The target is an archaeal NAD(P)H-dependent oxidoreductase.

Target sequence: MASILIIAASDGNNLKLAEIIKEKGEEMGNQMSILDLCAVDFPLFTNARAKATETLEGLSEVMAQMAAVDSWFVVAPEYNGSFPSILNNTIAWLSREGDDFRDLFNSRKVGLGTHSGSDGIYVIVAMRQLFSYLGCNVLGRTLRTSYSKPANPDTIVAMLGELEK

Starting minibinder: SSFDADFSPEMQARLKELHQQFIDLGREYEKEAGPSSSPALDQAFEEKKQQFARENGLDEKEFDALEILVLMKMLGL

Backbone model:
């Protein structure tokens, strides 16, 4: 049917959330995969380190995985009113690659989600700004859940249905 | 899910009995966190999770399954 990559920006509940979304997307007949950014060991991006690094191990594989699918579902906790540093760091390395770094992002459909120890609205706003700036088509509907705020049961299915188009 | 395949019926029932107590623990954490959490609050909550697991005799795999069960409930699944 469609191919959807779930990008998890932490190794806690949001990785578990990614696994649950994966199972639901497979039940709907999609090819699902997970990119666990915490399993990717990219060094912190600096200008000096980038100049010193001809080939960053794993970067081409991450780029290939992100490019090989129709759409992304990004899940992340809210850290200090924003997304985790690993998300921005990964994108910093990605934006060095190719003739136009926007090729990976332009017109890419992206769904956003969070399980957060807070209401999660700041991380959703921050990620929307990031992916929209990069040229992605970010879904209006978002997945926010916490121990105090159950998600609408239709939300994952509705979002996956939009990502399939 | 692997929940049905990985655990005896007795353990499955026990995890379902514990899920509400764990949700209540998470809700107390969220009251302290307010509109945005911090690394210090997150670490304190991790310590309380570990204490909860110990008090209920859950090993790492069993506690991981409890967390997934709770997440599924929070998703309406």
């Amino acid at each position: 049917m469609a191919s959807i990559l779930i990008i998890a920006a932490s190794d806690g509940n949001n990785l578990k959330l990614a696994e649950i979304i994966k199972e639901k997307g497979e039940e709907m007949g999609n090819q699902m995969s997970i990119l666990d950014l915490c399993a990717v060991d990219f060094p912190l991006f600096t200008n000096a380190r980038a100049k010193a690094t001809e080939t960053l191990e794993g970067l081409s594989e991450v780029m290939a995985q992100m490019a090989a699918v129709d759409s992304w579902f990004v899940v992340a906790p809210e850290y200090n009113g924003s997304f985790p540093s690993i998300l921005n760091n990964t994108i910093a390395w990605l934006s060095r690659e190719g003739d136009d770094f926007r090729d990976l992002f332009n017109s890419r459909k992206v769904g956003l989600g969070t399980h957060s120890g807070s209401d999660g609205i700041y991380v959703i706003v921050a990620m929307r700004q990031l992916f929209s700036y990069l040229g992605c088509n970010v879904l209006g509907r978002t997945l926010r859940t916490s121990y105090s705020k159950p998600a609408n049961p239709d939300t994952i299915v509705a979002m996956l249905g939009e990502l399939e188009k | 899910s692997s929940f049905d395949a990985d655990f005896s019926p007795e353990m499955q029932a026990r995890l379902k009995e514990l899920h509400q107590q764990f949700i209540d623990l998470g809700r107390e954490y969220e009251k302290e966190a307010g509109p945005s959490s911090s690394p210090a609050l997150d670490q304190a909550f991790e310590e309380k999770k570990q204490q909860f697991a110990r008090e209920n005799g859950l090993d790492e795999k069993e506690f991981d399954a409890l967390e997934i069960l709770v997440l599924m409930k929070m998703l309406g699944l």

Every structure described here, and every gain, loss or tie, is a computational estimate rather than a measurement.

## Step 1: Y29R and I68R

Binder Y29, in helix 1, rests against target G117, while I68, in helix 3, grazes target K16, E19 and I20. Replacing both with arginine leaves predicted stability essentially unchanged. R68 meets I20 and forms a salt bridge with target E23, but R29 only brushes G117. Gain and loss may cancel, and the starting design remains the parent sequence.

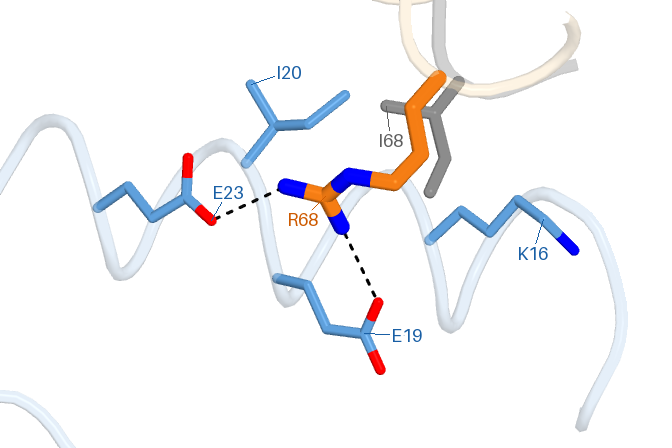
I68R beside target K16, E19, I20 and E23, with the old side chain gray, the new one orange and target residues blue. The close-ups each come from a single predicted structure, whose polar contacts are dashed; the text follows the consensus of the predictions, so the two can differ.

## Step 2: E30K, S36G and S38H

Binder E30, in helix 1, hydrogen-bonds to target S146 and S148 and the backbone of Y147 and S148. In the following loop, S36 bonds to target E78 and G81, and S38 skims N80. The variant underperforms badly in silico and yields no reliable bound structure. Charge reversal at position 30 is a likely cause, since lysine cannot accept hydrogen bonds as a carboxylate does.

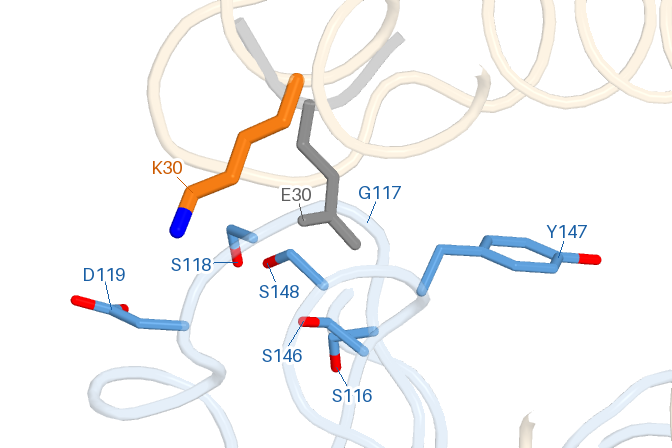
E30K with target G117, S146, Y147 and S148.

## Step 3: I68Y and G76F

Binder I68 lightly contacts the target's K16–I20 stretch, and G76, near the C-terminus, grazes target A151 and P153. These replacements are predicted to destabilize the complex. Y68 lies against K16, E19 and I20, F76 finds no lasting partner, and binder F22 and R27 lose target Y147. The added bulk seems to shift the binder at the expense of helix 1.

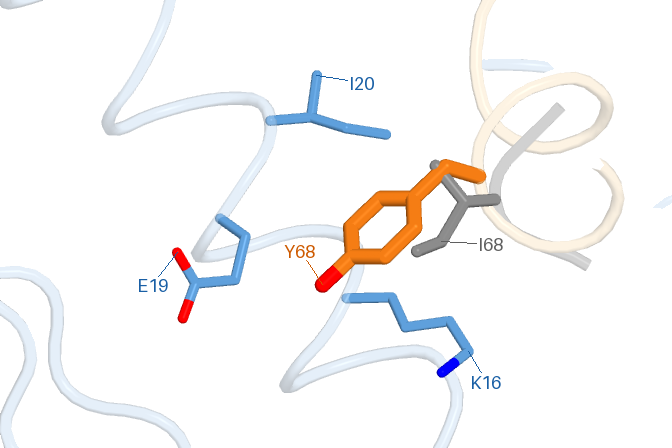
I68Y with target K16, E19 and I20.

## Step 4: E30H, F45V and E67L

Binder E30 holds the target's S146–S148 loop, F45 in helix 2 leans on target Y147, and E67 in helix 3 pairs with target K16. A large destabilization is predicted, and the binder cannot be placed with certainty. Removing two carboxylates and an aromatic ring probably weakens several anchors at once.

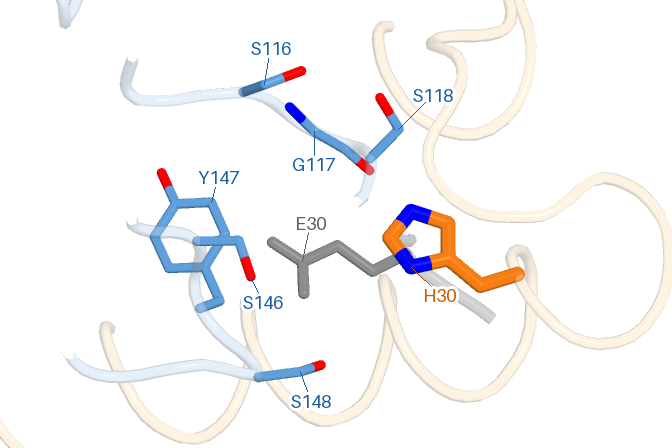
E30H, overlaid on the earlier design's pose, with target G117, S146, Y147 and S148.

## Step 5: R27W, G34R and L71T

Binder R27, in helix 1, bonds to the backbone of target Y147, and loop residue G34 skims target S118. L71, in helix 3, sits among target N13, K16, I20 and H115. In silico, this combination severely underperforms, with no dependable binding geometry. Small, polar threonine may fill the leucine's site poorly, though the other replacements could contribute.

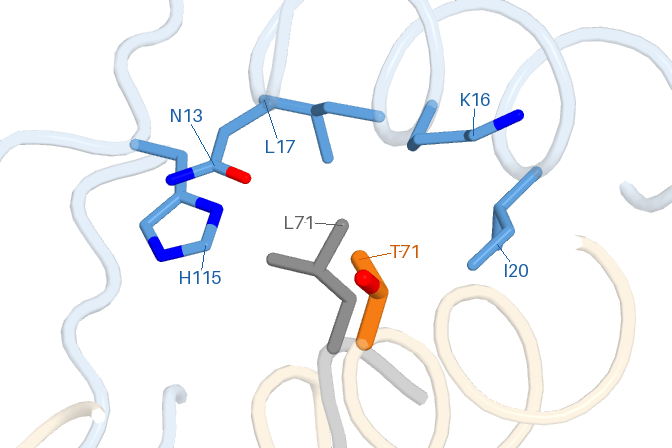
L71T with target N13, K16, L17, I20 and H115.

## Step 6: D4F and H19S

Neither binder D4, in the N-terminal loop, nor H19, in helix 1, has a persistent target contact. The pair is predicted to stabilize the complex greatly and becomes the parent sequence. The new side chains also stay off the target, but binder S1 and S2 now hydrogen-bond to target E23, and F3 lies across E19, I20 and E23. The effect appears indirect: losing an aspartate might let the N-terminus settle on this acidic helix, although neither replacement is tested alone.

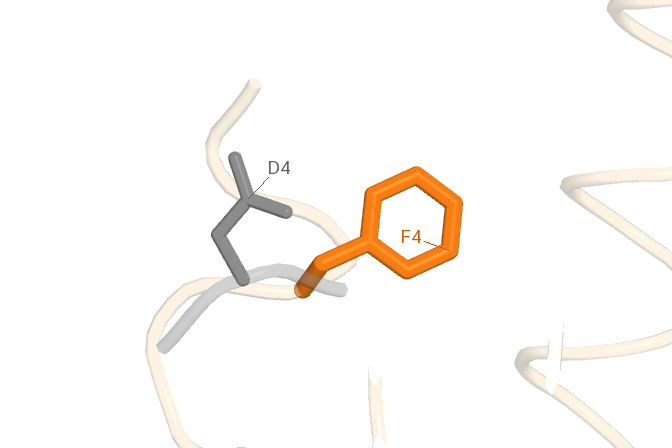
D4F, with no target residue near enough to be drawn.

## Step 7: I23A and L75W

Binder I23, in helix 1, brushes target Y147. L75, in helix 3, nestles among target L17, I20, L143 and I156. The variant underperforms the new parent sequence in silico. A23 loses its contact, W75 keeps only I20, and binder E30 loses its bond to target S146. Tryptophan is probably too large for this hydrophobic pocket.

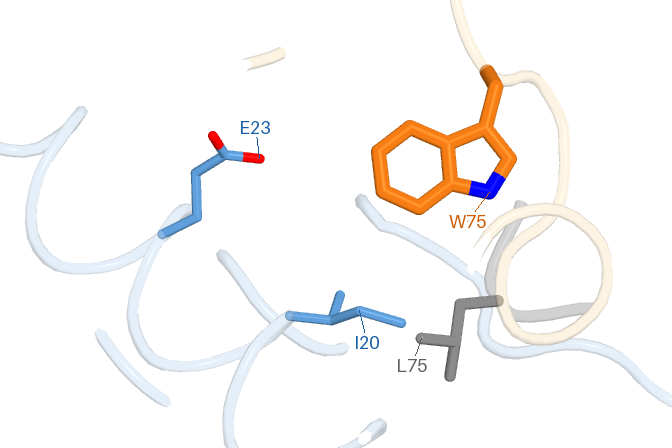
L75W, with the old binder overlaid on the new pose, beside target I20 and E23.

## Step 8: F3I, E67Y and L71I

Binder F3 covers target E19, I20 and E23, E67 pairs with target K16, and L71 lies between that helix and target H115. Together the replacements are predicted to destabilize the complex severely, leaving its arrangement uncertain. Tyrosine cannot form the salt bridge, and β-branched isoleucine may fit differently from leucine, but the effects cannot be separated.

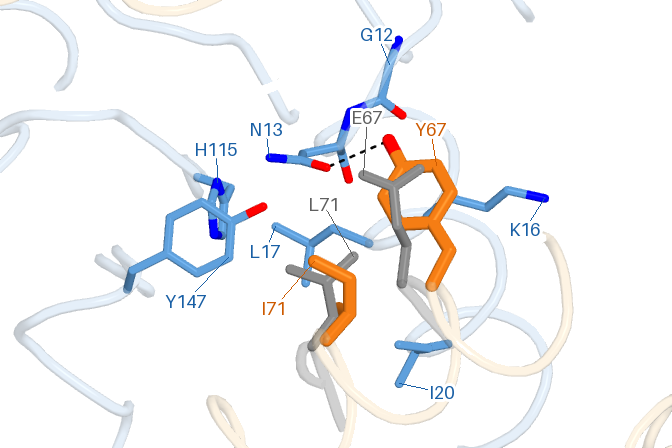
L71I and E67Y with target N13, K16, I20, H115 and Y147.

## Step 9: S1D, F3Y and E30D

Binder S1 and F3 both engage target E23, while E30 grips the target's S146–S148 loop. The result underperforms by a wide margin in silico. D30 preserves the glutamate's hydrogen bonds and Y3 bonds to target E19 and E23, but D1 loses contact and binder S2 gives up its backbone bond to E23. Repulsion between D1 and E23 is a plausible explanation.

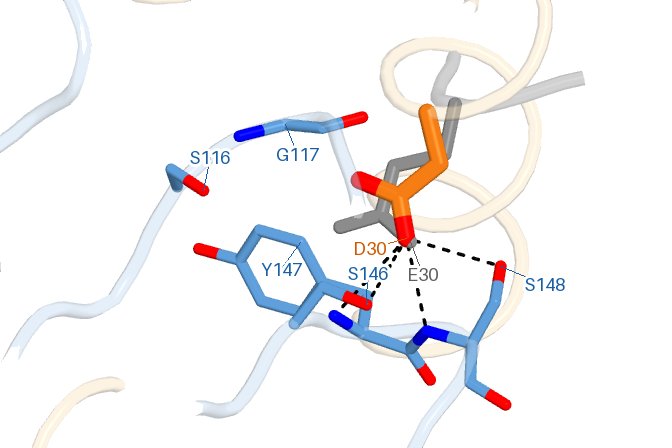
E30D with target G117, S146, Y147 and S148.

## Step 10: S2Y and L75E

Binder S2 bonds to target E23 through both side chain and backbone, and L75 occupies the hydrophobic pocket. Strong destabilization is predicted. Y2 retains only the backbone bond, binder S1 releases E23, and E75 has no stable contact. Burying a carboxylate among leucines and isoleucines is costly, which likely keeps it out.

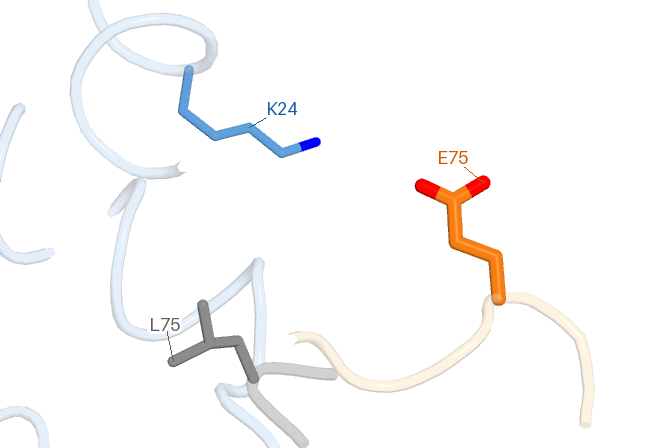
L75E, with the old binder overlaid on the new pose, beside target K24.

## Step 11: F3Q, F45Q and E67W

Binder F3 lies on the target's E19–E23 stretch, F45 on target Y147, and E67 against target K16. This variant, too, markedly underperforms in silico. None of the new residues holds a target contact, and binder S1 and S2 lose E23. New bonds from binder S37 to target E78 and N80 apparently cannot offset the lost aromatic packing and charge pairing.

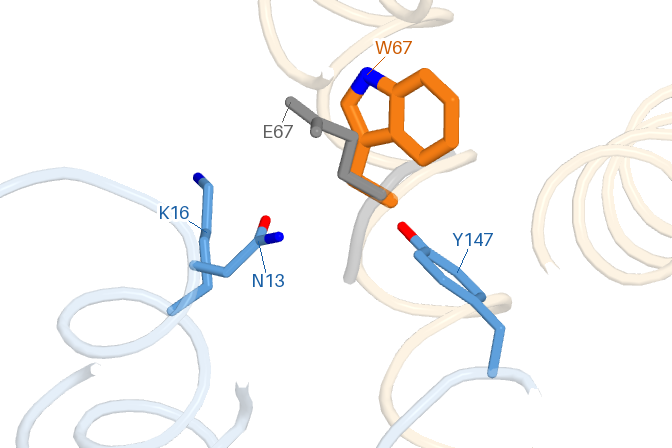
E67W with target N13, K16 and Y147.

## Step 12: R27L and I68Y

Binder R27 contacts target Y147 and S148, and I68 now rests on target K16 and I20. The replacements are predicted to destabilize the complex substantially. L27 keeps its packing but lacks the hydrogen bond. Y68 bonds to target E23, while the binder's S1 and S2 side chains lose it. Tyrosine, unfavorable in both combinations tried, may here compete with the N-terminus.

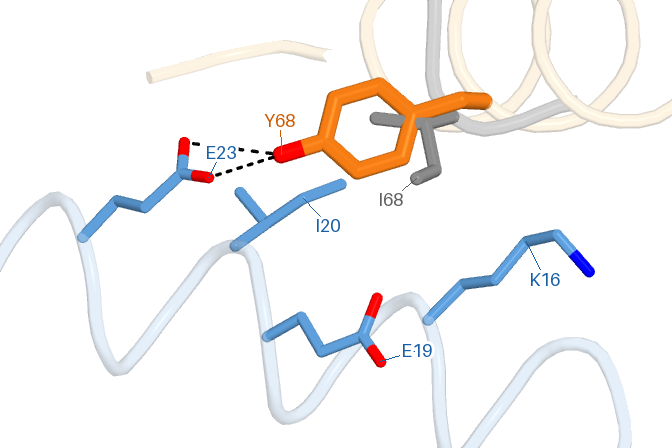
I68Y with target K16, E19, I20 and E23.

## Step 13: D64Q and M74Q

In helix 3, binder D64 forms a salt bridge with target K16. M74 touches target Y147 and P150 and uses its backbone to bond to T145 and A151. The variant performs on a par with the parent sequence in silico and is not adopted. Q64 hydrogen-bonds to K16, while Q74 keeps the backbone bonds and adds others to the main chain of target S146 and Y147. These polar contacts seem to compensate for those lost.

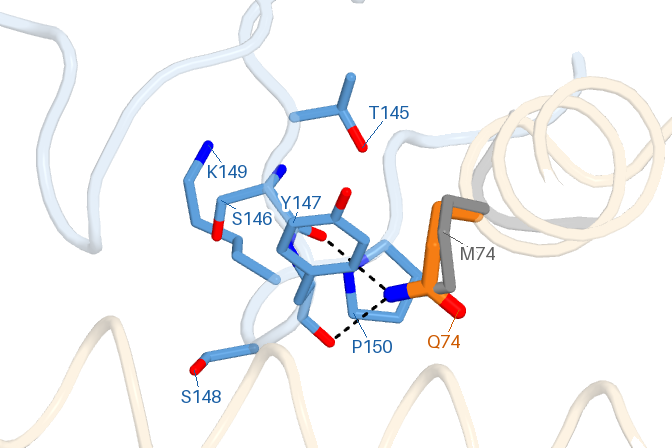
M74Q with target T145, S146, Y147 and P150.

## Step 14: P35G, S36R and Q51A

Binder P35, in the loop after helix 1, grazes target S118. Neither S36 nor Q51, in helix 2, has a persistent contact in this parent sequence. The trio is predicted to stabilize the complex and is carried forward. G35 and R36 only skim target G117 and S118, and A51 stays clear, but binder S37 now bonds to target E78 and N80. Exchanging rigid proline for glycine may help the loop settle, though no replacement is isolated.

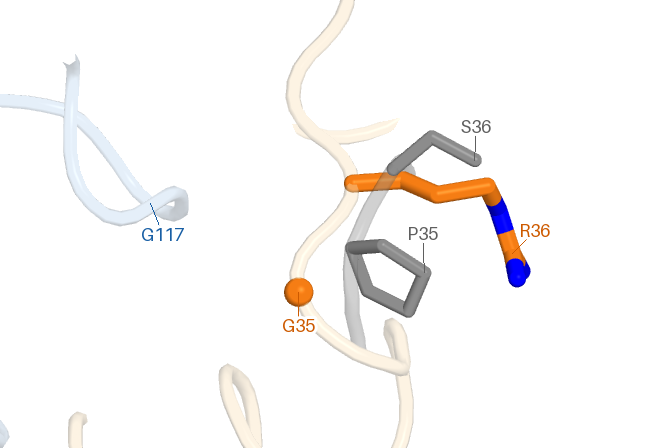
P35G and S36R near target G117.

## Step 15: S37G, S38N and L75M

Binder S37 bonds to target E78 and N80, S38 lightly touches the same loop, and L75 fills its pocket. Against the updated parent sequence, the variant underperforms in silico. G37 merely brushes N80, N38 makes no lasting contact, and M75 keeps target L17, I20 and I156 but misses L143. Both the missing hydroxyl and a looser pocket fit probably matter.

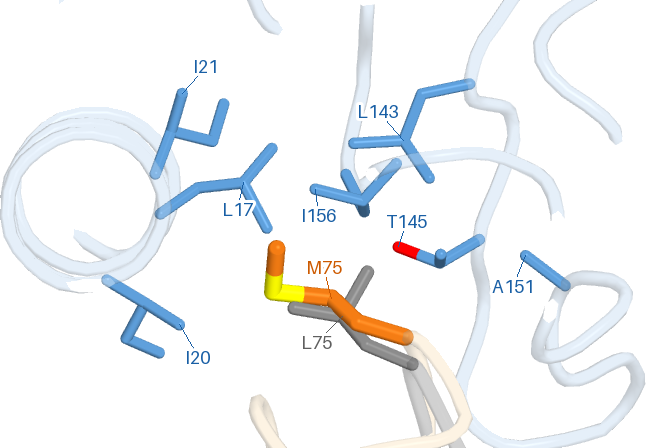
L75M with target L17, I20, L143 and I156.

## Step 16: F22V and R27K

Binder F22 and R27, in helix 1, both lean on target Y147, and R27 also bonds to its backbone. No appreciable change in stability is predicted, so the parent sequence stands. V22 loses the contact, while K27 stays against Y147 without the hydrogen bond. Both lost interactions therefore seem dispensable here.

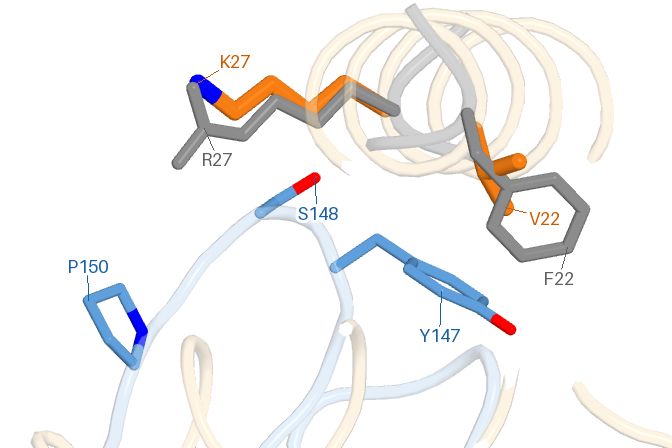
R27K and F22V with target Y147, S148 and P150.

## The resulting design

The best design comes from step 14. It carries D4F, H19S, P35G, S36R and Q51A and far outperforms the start in silico.

Final sequence: SSFFADFSPEMQARLKELSQQFIDLGREYEKEAGGRSSPALDQAFEEKKQAFARENGLDEKEFDALEILVLMKMLGL

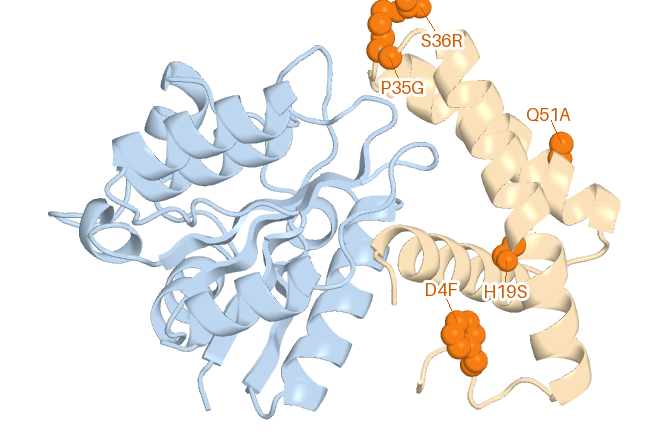
The final complex, with the target pale blue, the binder pale orange and side chains that differ from the start as orange spheres.

## What the target asks of a binder

The predictions favor leucine at binder positions 71 and 75, against the hydrophobic surface around target I20. They favor a carboxylate at 30 for the target's S146–S148 loop, another at 67 for target K16, and phenylalanine at 45 against target Y147. Small hydroxyl residues suit binder positions 1 and 2, beside target E23, and 37, beside target E78, with F3 covering the target's E19–E23 stretch. Positions 22, 27, 64 and 74 tolerate some change.

Variants with a basic residue at 30, an acid at 1, tyrosine at 68, or tryptophan, glutamate or methionine at 75 all underperform in silico, though always alongside other replacements. Both predicted gains come from residues with little or no target contact, which appear to help nearby loops engage while the central anchors stay in place.